Client: Which surface of the target, a CheW-like domain-containing protein from Pseudoalteromonas, does the binder cover?

Consultant: A largely hydrophobic stretch of strands and loops, bordered by a helix near the C-terminus. Structures and binding effects alike are computed here, not measured.

Client: The target sequence is MNESQTDIEHLQQKGELRYLFVKVGHDHFGIPIDSVKEVIELVETTMVPMCTDVIRGVINVRGSVIPVLDLQSRLGLKSTTPYDKYSCIVLYDFYDQSLEESMTLGMLVNSVVSIEFIDLNNLESSPSFGSNIPRHFEWKMAKINNKLTTLLDITKVLNVNEINSSLKHEQEQFFIDYCQR

The starting 64-residue minibinder is MFFELLEKLSDPEQEYAEELYEVFEENGPVTEEDIKNIFQIARVLVGGVSREDVRRLFREVLEQ

The two are predicted to dock like this:
């Protein structure tokens, strides 16, 4: 175990990381692949839907109930596209500091594009303006096929407290819209 | 184990987790993995999805 951990650290010191590139709305984003547990095609799941935009619903994966985050909604994209037969749920393991446990969330994406090796020495900083998503979700930019593509700060995207706050905000906005009809 | 982890949750999260525990228990013995699952769900959904709705949704998804 310690030797395996030392080998991983040694490879990372060589400046190479693996990223899963996904399409969300009209844009591509990179997600660190090491904590991706599984990718499930949307058509192969039976989602129990919720009436919220940020959490699309829940799925049963081998007895575990996993909330599915709608990544178009979570990233605040203004121009969205419908999910279809190419859409996938990316199951992601993260560490919840409050519970001191590894947890899993699903991320609904429009499609999976590719897996790429990213040279840490060739990363670029995100621009200070003109971003399609909140800046705290942007980690770095990587050039993929001559196109700068955002690498997500996944720990920020999967921040449980912020996701929960977004759900509460959706309820508040629904009430405001209803009252103004 | 359940009670130990429950103390790491806020009071509203604890109420959510206790409700979910009852739903899971309807489907058989509640495992350590179920408890961790319940707590993650409680932390994500509390205050944003009502406890009545979460009970209904989870009964439905666990019956699959």
């Amino acid at each position: 175990m310690n030797e395996s951990q030392t080998d991983i650290e040694h490879l990372q010191q060589k400046g190479e990381l693996r990223y899963l590139f996904v399409k969300v709305g009209h844009d591509h984003f990179g997600i660190p692949i090491d904590s991706v547990k599984e990718v499930i095609e949307l058509v192969e799941t039976t989602m129990v839907p919720m009436c919220t935009d940020v959490i699309r619903g829940v799925i049963n994966v081998r007895g575990s109930v996993i909330p599915v985050l709608d990544l178009q909604s979570r990233l605040g994209l203004k121009s969205t596209t419908p999910y279809d037969k190419y859409s996938c749920i990316v199951l992601y393991d993260f560490y919840d500091q409050s519970l001191e446990e590894s947890m899993t969330l699903g991320m609904l994406v429009n499609s999976v594009v590719s897996i790429e090796f990213i040279d840490l020495n060739n990363l670029e900083s995100s621009p200070s303006f003109g971003s399609n998503i909140p800046r705290h979700f942007e980690w770095k930019m990587a050039k993929i096929n001559n196109k700068l593509t955002t690498l997500l700060d996944i720990t920020k995207v999967l921040n449980v407290n912020e996701i929960n706050s977004s759900l509460k905000h959706e309820q508040e906005q629904f009430f405001i819209d209803y009252c103004q009809r | 184990m359940f009670f130990e982890l429950l103390e790491k949750l806020s009071d509203p999260e604890q109420e959510y987790a206790e409700e979910l525990y009852e739903v899971f228990e309807e489907n058989g013995p509640v495992t350590e993995e179920d408890i961790k699952n319940i707590f993650q769900i409680a932390r994500v959904l509390v205050g944003g999805v009502s406890r009545e709705d979460v009970r209904r949704l989870f009964r439905e998804v666990l019956e699959q």

What happens with binder mutations p.Asn37Leu and p.Val61Tyr?

Consultant: Asn37 lies against target Ser64 and Val65, hydrogen-bonding to the latter's backbone. Val61 nestles among target Val48, Val58, Ile59, Asn60 and Val65. The mutant ranks far lower than the start, with no reliable placement on the target. Tyrosine may be too bulky there, but either mutation could be responsible.

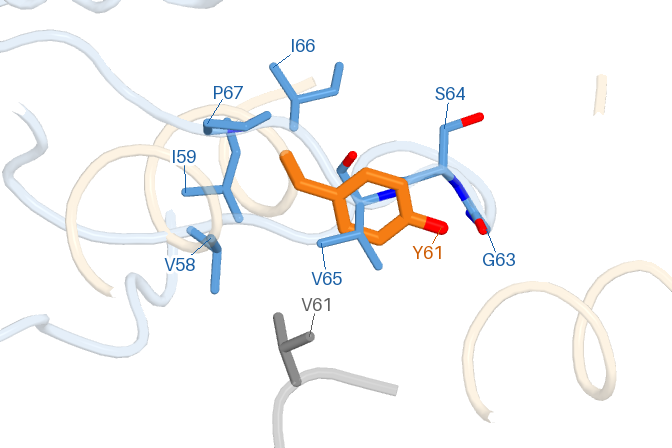
Binder p.Val61Tyr, overlaid on the starting pose near target Val58, Ile59 and Val65, with the old side chain gray, the new orange and target residues blue. Throughout, dashed lines are the polar contacts of just the one model drawn; the description keeps to bonds found in a majority of the models.

Client: And p.Asn37Lys with p.Ile41Ala?

Consultant: Both original residues, in binder helix 3, touch target Val65. The pair is computed to be strongly unfavorable, and the binding mode is again uncertain. Alanine may leave that hydrophobic spot poorly covered.

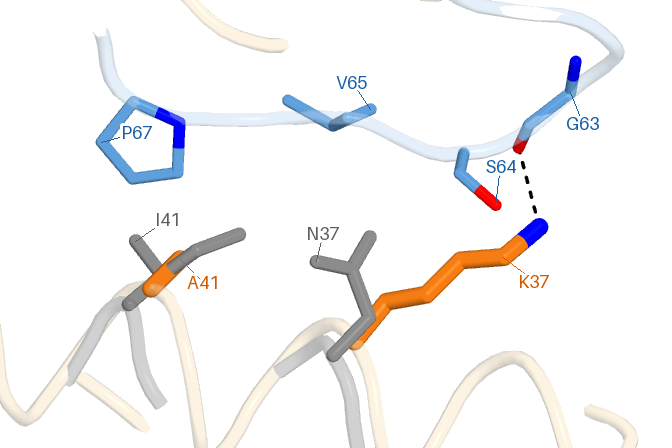
Binder p.Asn37Lys and p.Ile41Ala near target Ser64, Val65 and Pro67.

Client: What about p.Ile41Met and p.Leu57Met?

Consultant: Ile41 rests on target Val65, while Leu57, in helix 4, meets target Val48 and Met50. This mutant ranks lower. Met41 shifts to target Val58 and Pro67, and Met57 trades Met50 for Val58. Flexible methionines may fit less snugly than the branched originals.

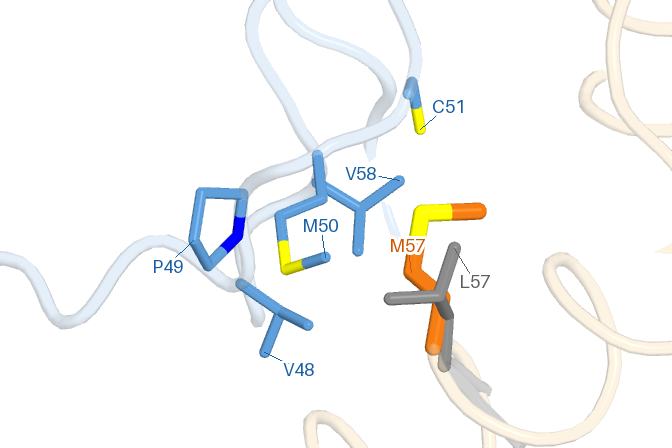
Binder p.Leu57Met near target Val48, Met50 and Val58.

Client: Suppose binder helix 3 takes p.Asn37Ala and p.Ile41Thr.

Consultant: These replace the two residues that sit side by side on target Val65, and are expected to reduce affinity. Ala37 still touches Val65 but loses the hydrogen bond; Thr41 only grazes target Pro67. A smaller, more polar residue at 41 probably covers this surface poorly.

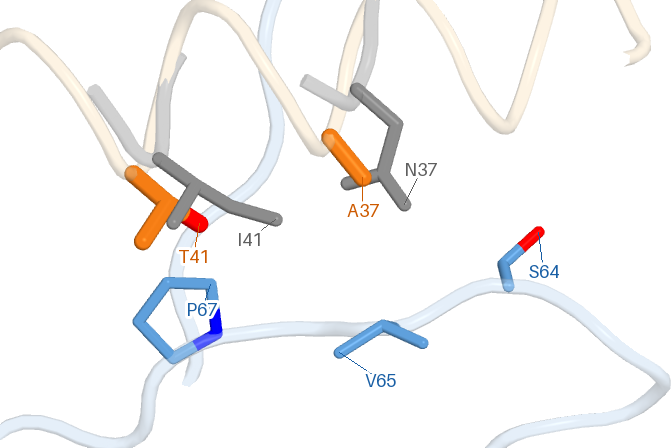
Binder p.Asn37Ala and p.Ile41Thr near target Ser64, Val65 and Pro67.

Client: How do p.Asp34Gln and p.Val44Leu fare?

Consultant: In helix 3, Asp34 hardly reaches target Gly63, and Val44 offers only a backbone hydrogen bond to target Asn164. The mutant ranks higher and becomes the best design so far. Gln34 hydrogen-bonds to the Gly63 backbone. Leu44 keeps its bond and extends into the hydrophobic patch of target Pro67, Val160 and Ile163. Extra reach plausibly helps at both positions, though their contributions cannot be separated.

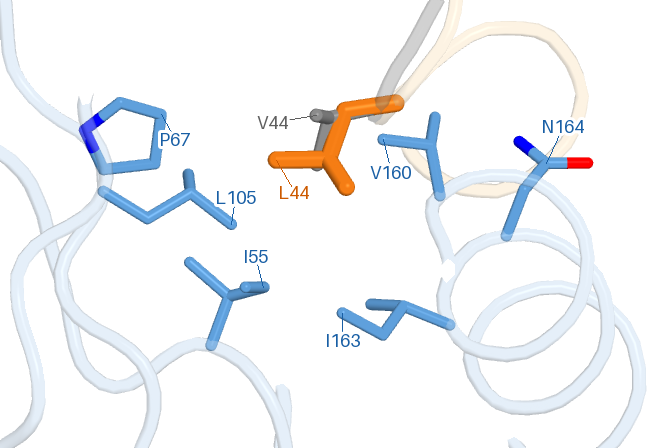
Binder p.Val44Leu near target Pro67, Val160, Ile163 and Asn164.

Client: On that design, what do p.Lys8Glu and p.Leu44Ala do?

Consultant: Lys8, in helix 1, contacts target Leu99 and forms a salt bridge with target Glu100; Leu44 fills the patch just described. The mutations are expected to reduce affinity sharply. Glu8 has no lasting contact, Ala44 scarcely reaches the target helix, and binder Val46 loses its backbone bond to target Asn164. Charge repulsion and an emptied patch could both contribute.

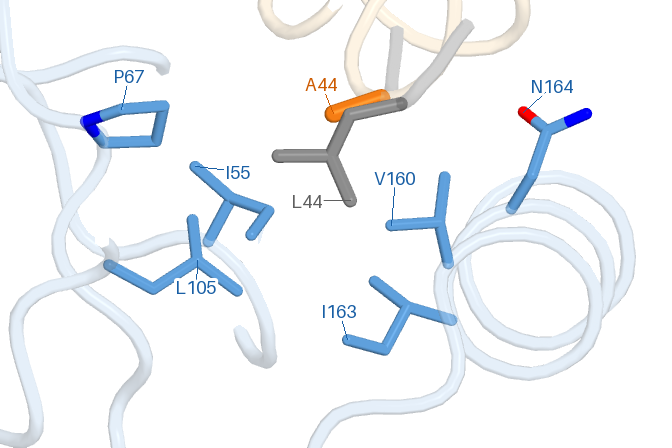
Binder p.Leu44Ala near target Pro67, Val160 and Ile163.

Client: And p.Gln40Glu with p.Leu44Ser?

Consultant: Gln40, a helical turn from Leu44 and its patch, touches target Met103 and hydrogen-bonds to the backbone of target Thr104. The mutant ranks far lower, without a dependable pose. Burying a charge and a hydroxyl against hydrophobic residues is probably costly.

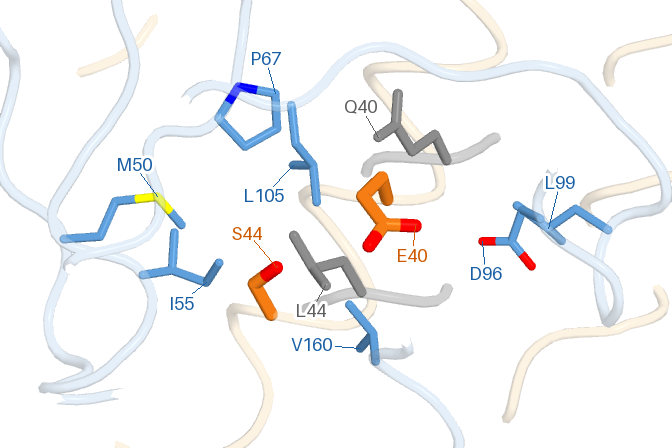
Binder p.Gln40Glu and p.Leu44Ser near target Pro67, Asp96, Leu105 and Val160.

Client: What about p.Phe58Val alone?

Consultant: Binder Phe58, in helix 4, leans on target Val58 and Val65. The mutation is computed to be favorable, giving a new best design so far. The valine only brushes Val65, so its own contacts do not explain the gain. Elsewhere, binder Leu5 reaches target Leu99 and Glu101, and binder Gln40 reaches target Pro67; removing the ring may let the binder settle differently.

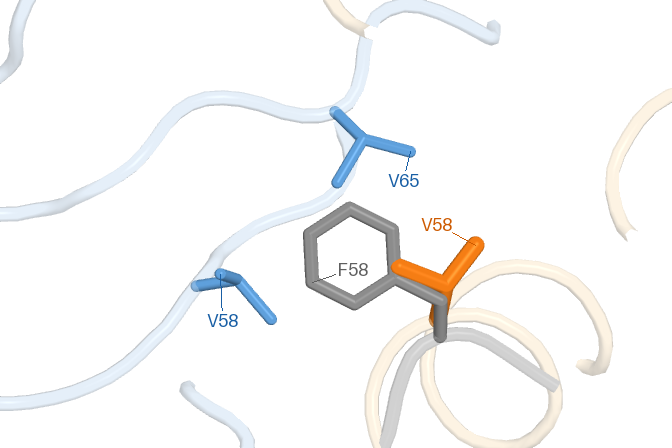
Binder p.Phe58Val near target Val58 and Val65.

Client: What does p.Gly48Arg do from there?

Consultant: Binder Gly48, in the loop after helix 3, skims target Leu167, Lys168 and Gln171. The mutant ranks lower. The arginine contacts target Thr52, Ile163 and Asn164, but binder Leu44 and Val46 lose their backbone bonds to Asn164, and binder Gln40 its bond to target Thr104. Those losses may outweigh the additions.

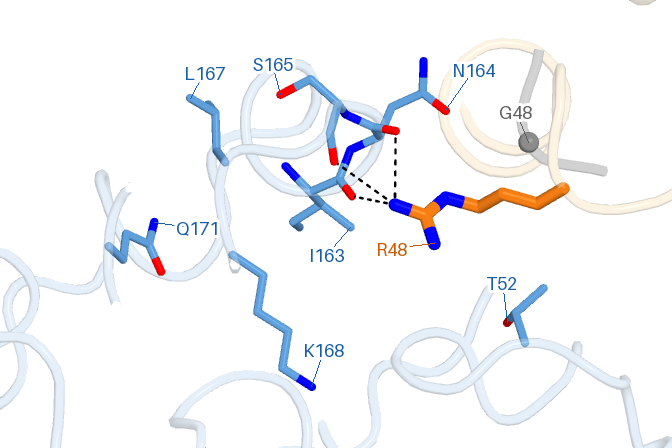
Binder p.Gly48Arg near target Thr52, Ile163 and Asn164.

Client: And p.Gln40Leu together with p.Leu57Lys?

Consultant: Gln40 now lies among target Pro67, Met103 and Leu105 while bonding to Thr104; Leu57 covers target Val48 and Met50. The pair is expected to enhance affinity and is carried forward. Leu40 gives up the hydrogen bond and packs against target Pro67, Phe94 and Met103, surroundings that should suit a hydrocarbon. Lys57 keeps both contacts, presumably through its long carbon chain, and bonds to the backbone of target Pro49. Either could drive the gain.

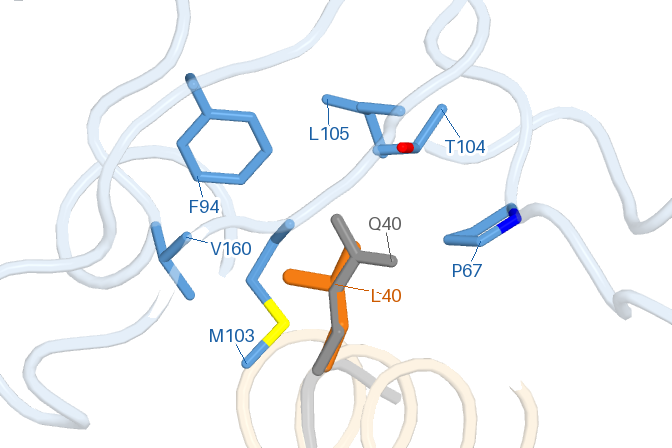
Binder p.Gln40Leu near target Pro67, Phe94 and Met103.

Client: What comes of p.Asn37Ala with p.Ser50Pro?

Consultant: Asn37 still bonds to the backbone of target Val65, while binder loop residue Ser50 has no stable contact. The mutant ranks about level with the best design so far, which stays. Ala37 barely reaches Val65, and Pro50 stays clear of the target. The hydrogen bond seems dispensable here, which points toward position 41 in the earlier alanine and threonine mutant.

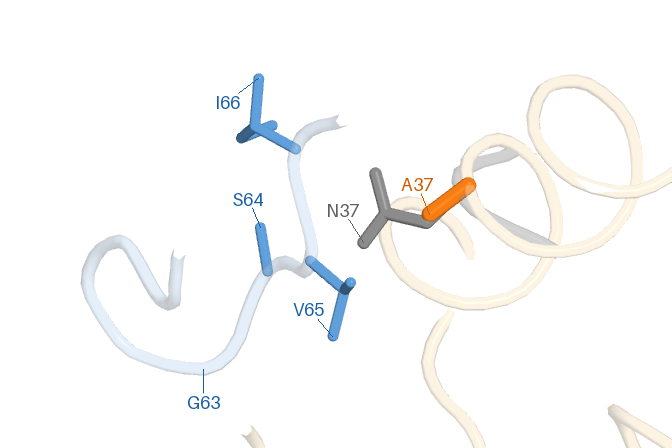
Binder p.Asn37Ala near target Ser64 and Val65.

Client: What if p.Gly48Arg comes with p.Val46Ala?

Consultant: In this binder loop, Val46 bonds through its backbone to target Asn164, and Gly48 skims the target helix. Predicted affinity is essentially unchanged, so neither is kept. Ala46 retains the bond, while Arg48 hydrogen-bonds to Asn164 and lies along target Leu167 and Lys168. Arginine may be tolerable when the backbone bonds survive, although the surrounding design has also changed.

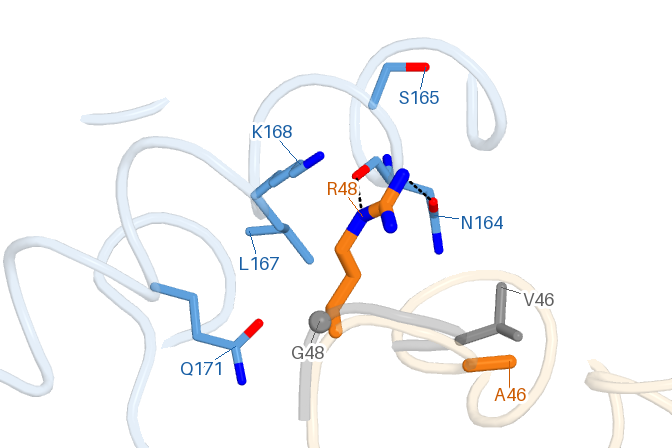
Binder p.Val46Ala and p.Gly48Arg near target Asn164, Leu167 and Lys168.

Client: How about p.Lys57Trp and p.Glu60Val in helix 4?

Consultant: Both original residues touch target Val48, and Lys57 also meets Met50 and Pro49. The pair is computed to be neutral and is set aside. Trp57 and Val60 preserve the packing, but the bond to Pro49 goes. Added hydrophobicity appears to buy little here.

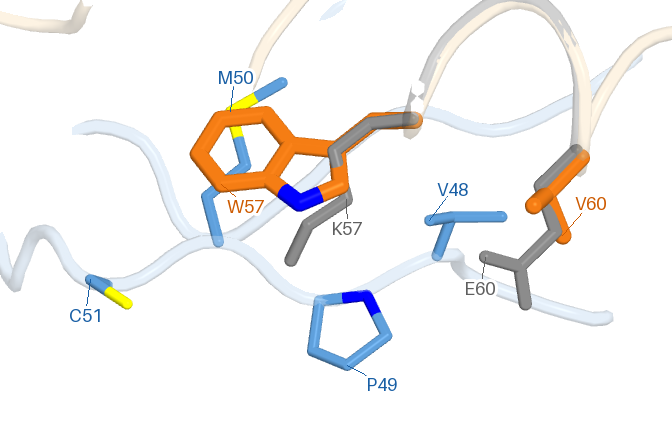
Binder p.Lys57Trp and p.Glu60Val near target Val48, Pro49 and Met50.

Client: And p.Leu5Ala with p.Phe39Trp?

Consultant: Leu5, in helix 1, and Phe39, in helix 3, now only graze target Leu99, with Leu5 also near Glu101. The ranking hardly moves, and the best design so far stands. Ala5 remains marginal, while Trp39 spreads over target Leu99, Glu101 and Met103. Binder Met1 and Lys36 lose contacts with Glu101 and Met103, respectively, so the ring may simply replace existing packing.

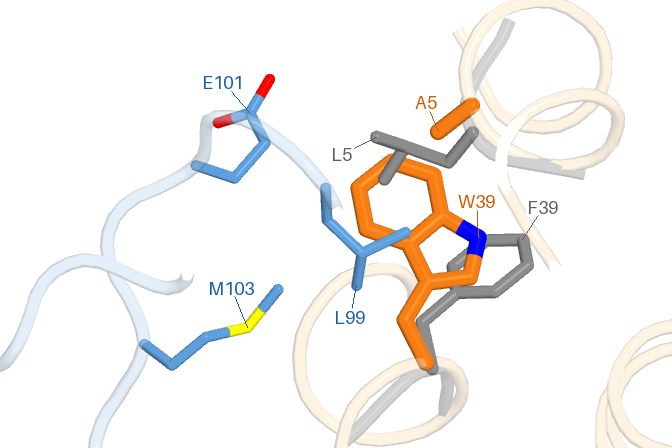
Binder p.Leu5Ala and p.Phe39Trp near target Leu99, Glu101 and Met103.

Client: What about p.Ile41Asn and p.Arg43Gln?

Consultant: Ile41 covers target Val65 and Pro67. Arg43 forms a salt bridge with target Asp96, bonds to Ser98 and Asn161, and touches Leu99 and Val160. The mutant is computed to be strongly unfavorable. Asn41 bonds to the Val65 backbone instead of packing there, Gln43 loses Asp96 and Asn161, and the backbone bonds from binder Leu44 and Val46 to target Asn164 disappear, though Gln43 gains one. Lost hydrophobic cover and lost charge pairing may both matter.

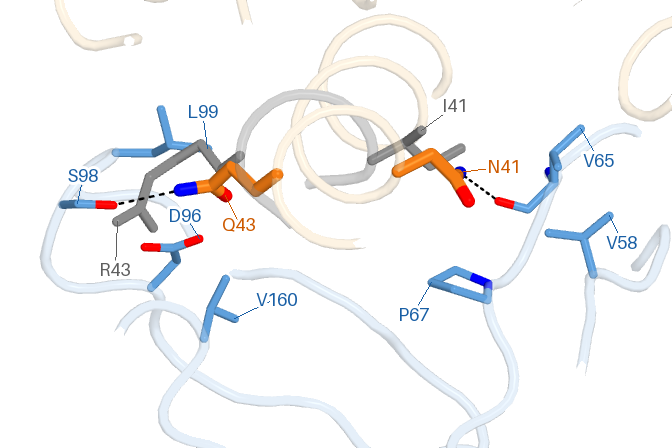
Binder p.Ile41Asn and p.Arg43Gln near target Val65, Pro67 and Asp96.

Client: Which design is best overall?

Consultant: The one carrying p.Asp34Gln, p.Gln40Leu, p.Val44Leu, p.Leu57Lys and p.Phe58Val. It ranks far higher than the start, with a confidently predicted interface.

Its sequence is MFFELLEKLSDPEQEYAEELYEVFEENGPVTEEQIKNIFLIARLLVGGVSREDVRRKVREVLEQ

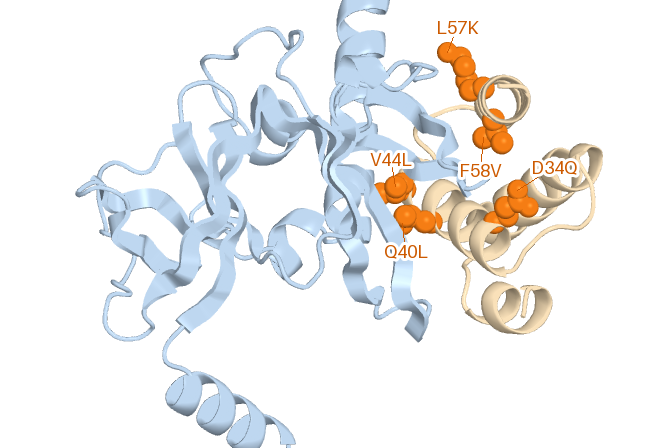
The final complex, with the target pale blue, the binder pale orange and side chains that differ from the start as orange spheres.

Client: So what does this target want from a binder?

Consultant: The predictions favor a hydrophobic face on binder helix 3, with Leu40, Ile41 and Leu44 covering target Val65, Pro67, Phe94, Met103, Val160 and Ile163. In helix 4, they favor compact valines at 58 and 61, while 57 accepts a long side chain lying over target Val48 and Met50.

Around that core, they favor binder Lys8 and Arg43 facing target Glu100 and Asp96, binder Gln34 reaching target Gly63, and backbone bonds from binder 44 and 46 to target Asn164. They disfavor small or polar residues at 41 and 44, acids at 8 and 40, and possibly a large ring at 61. Most of these mutations come in pairs, so the overall pattern is firmer than any single assignment.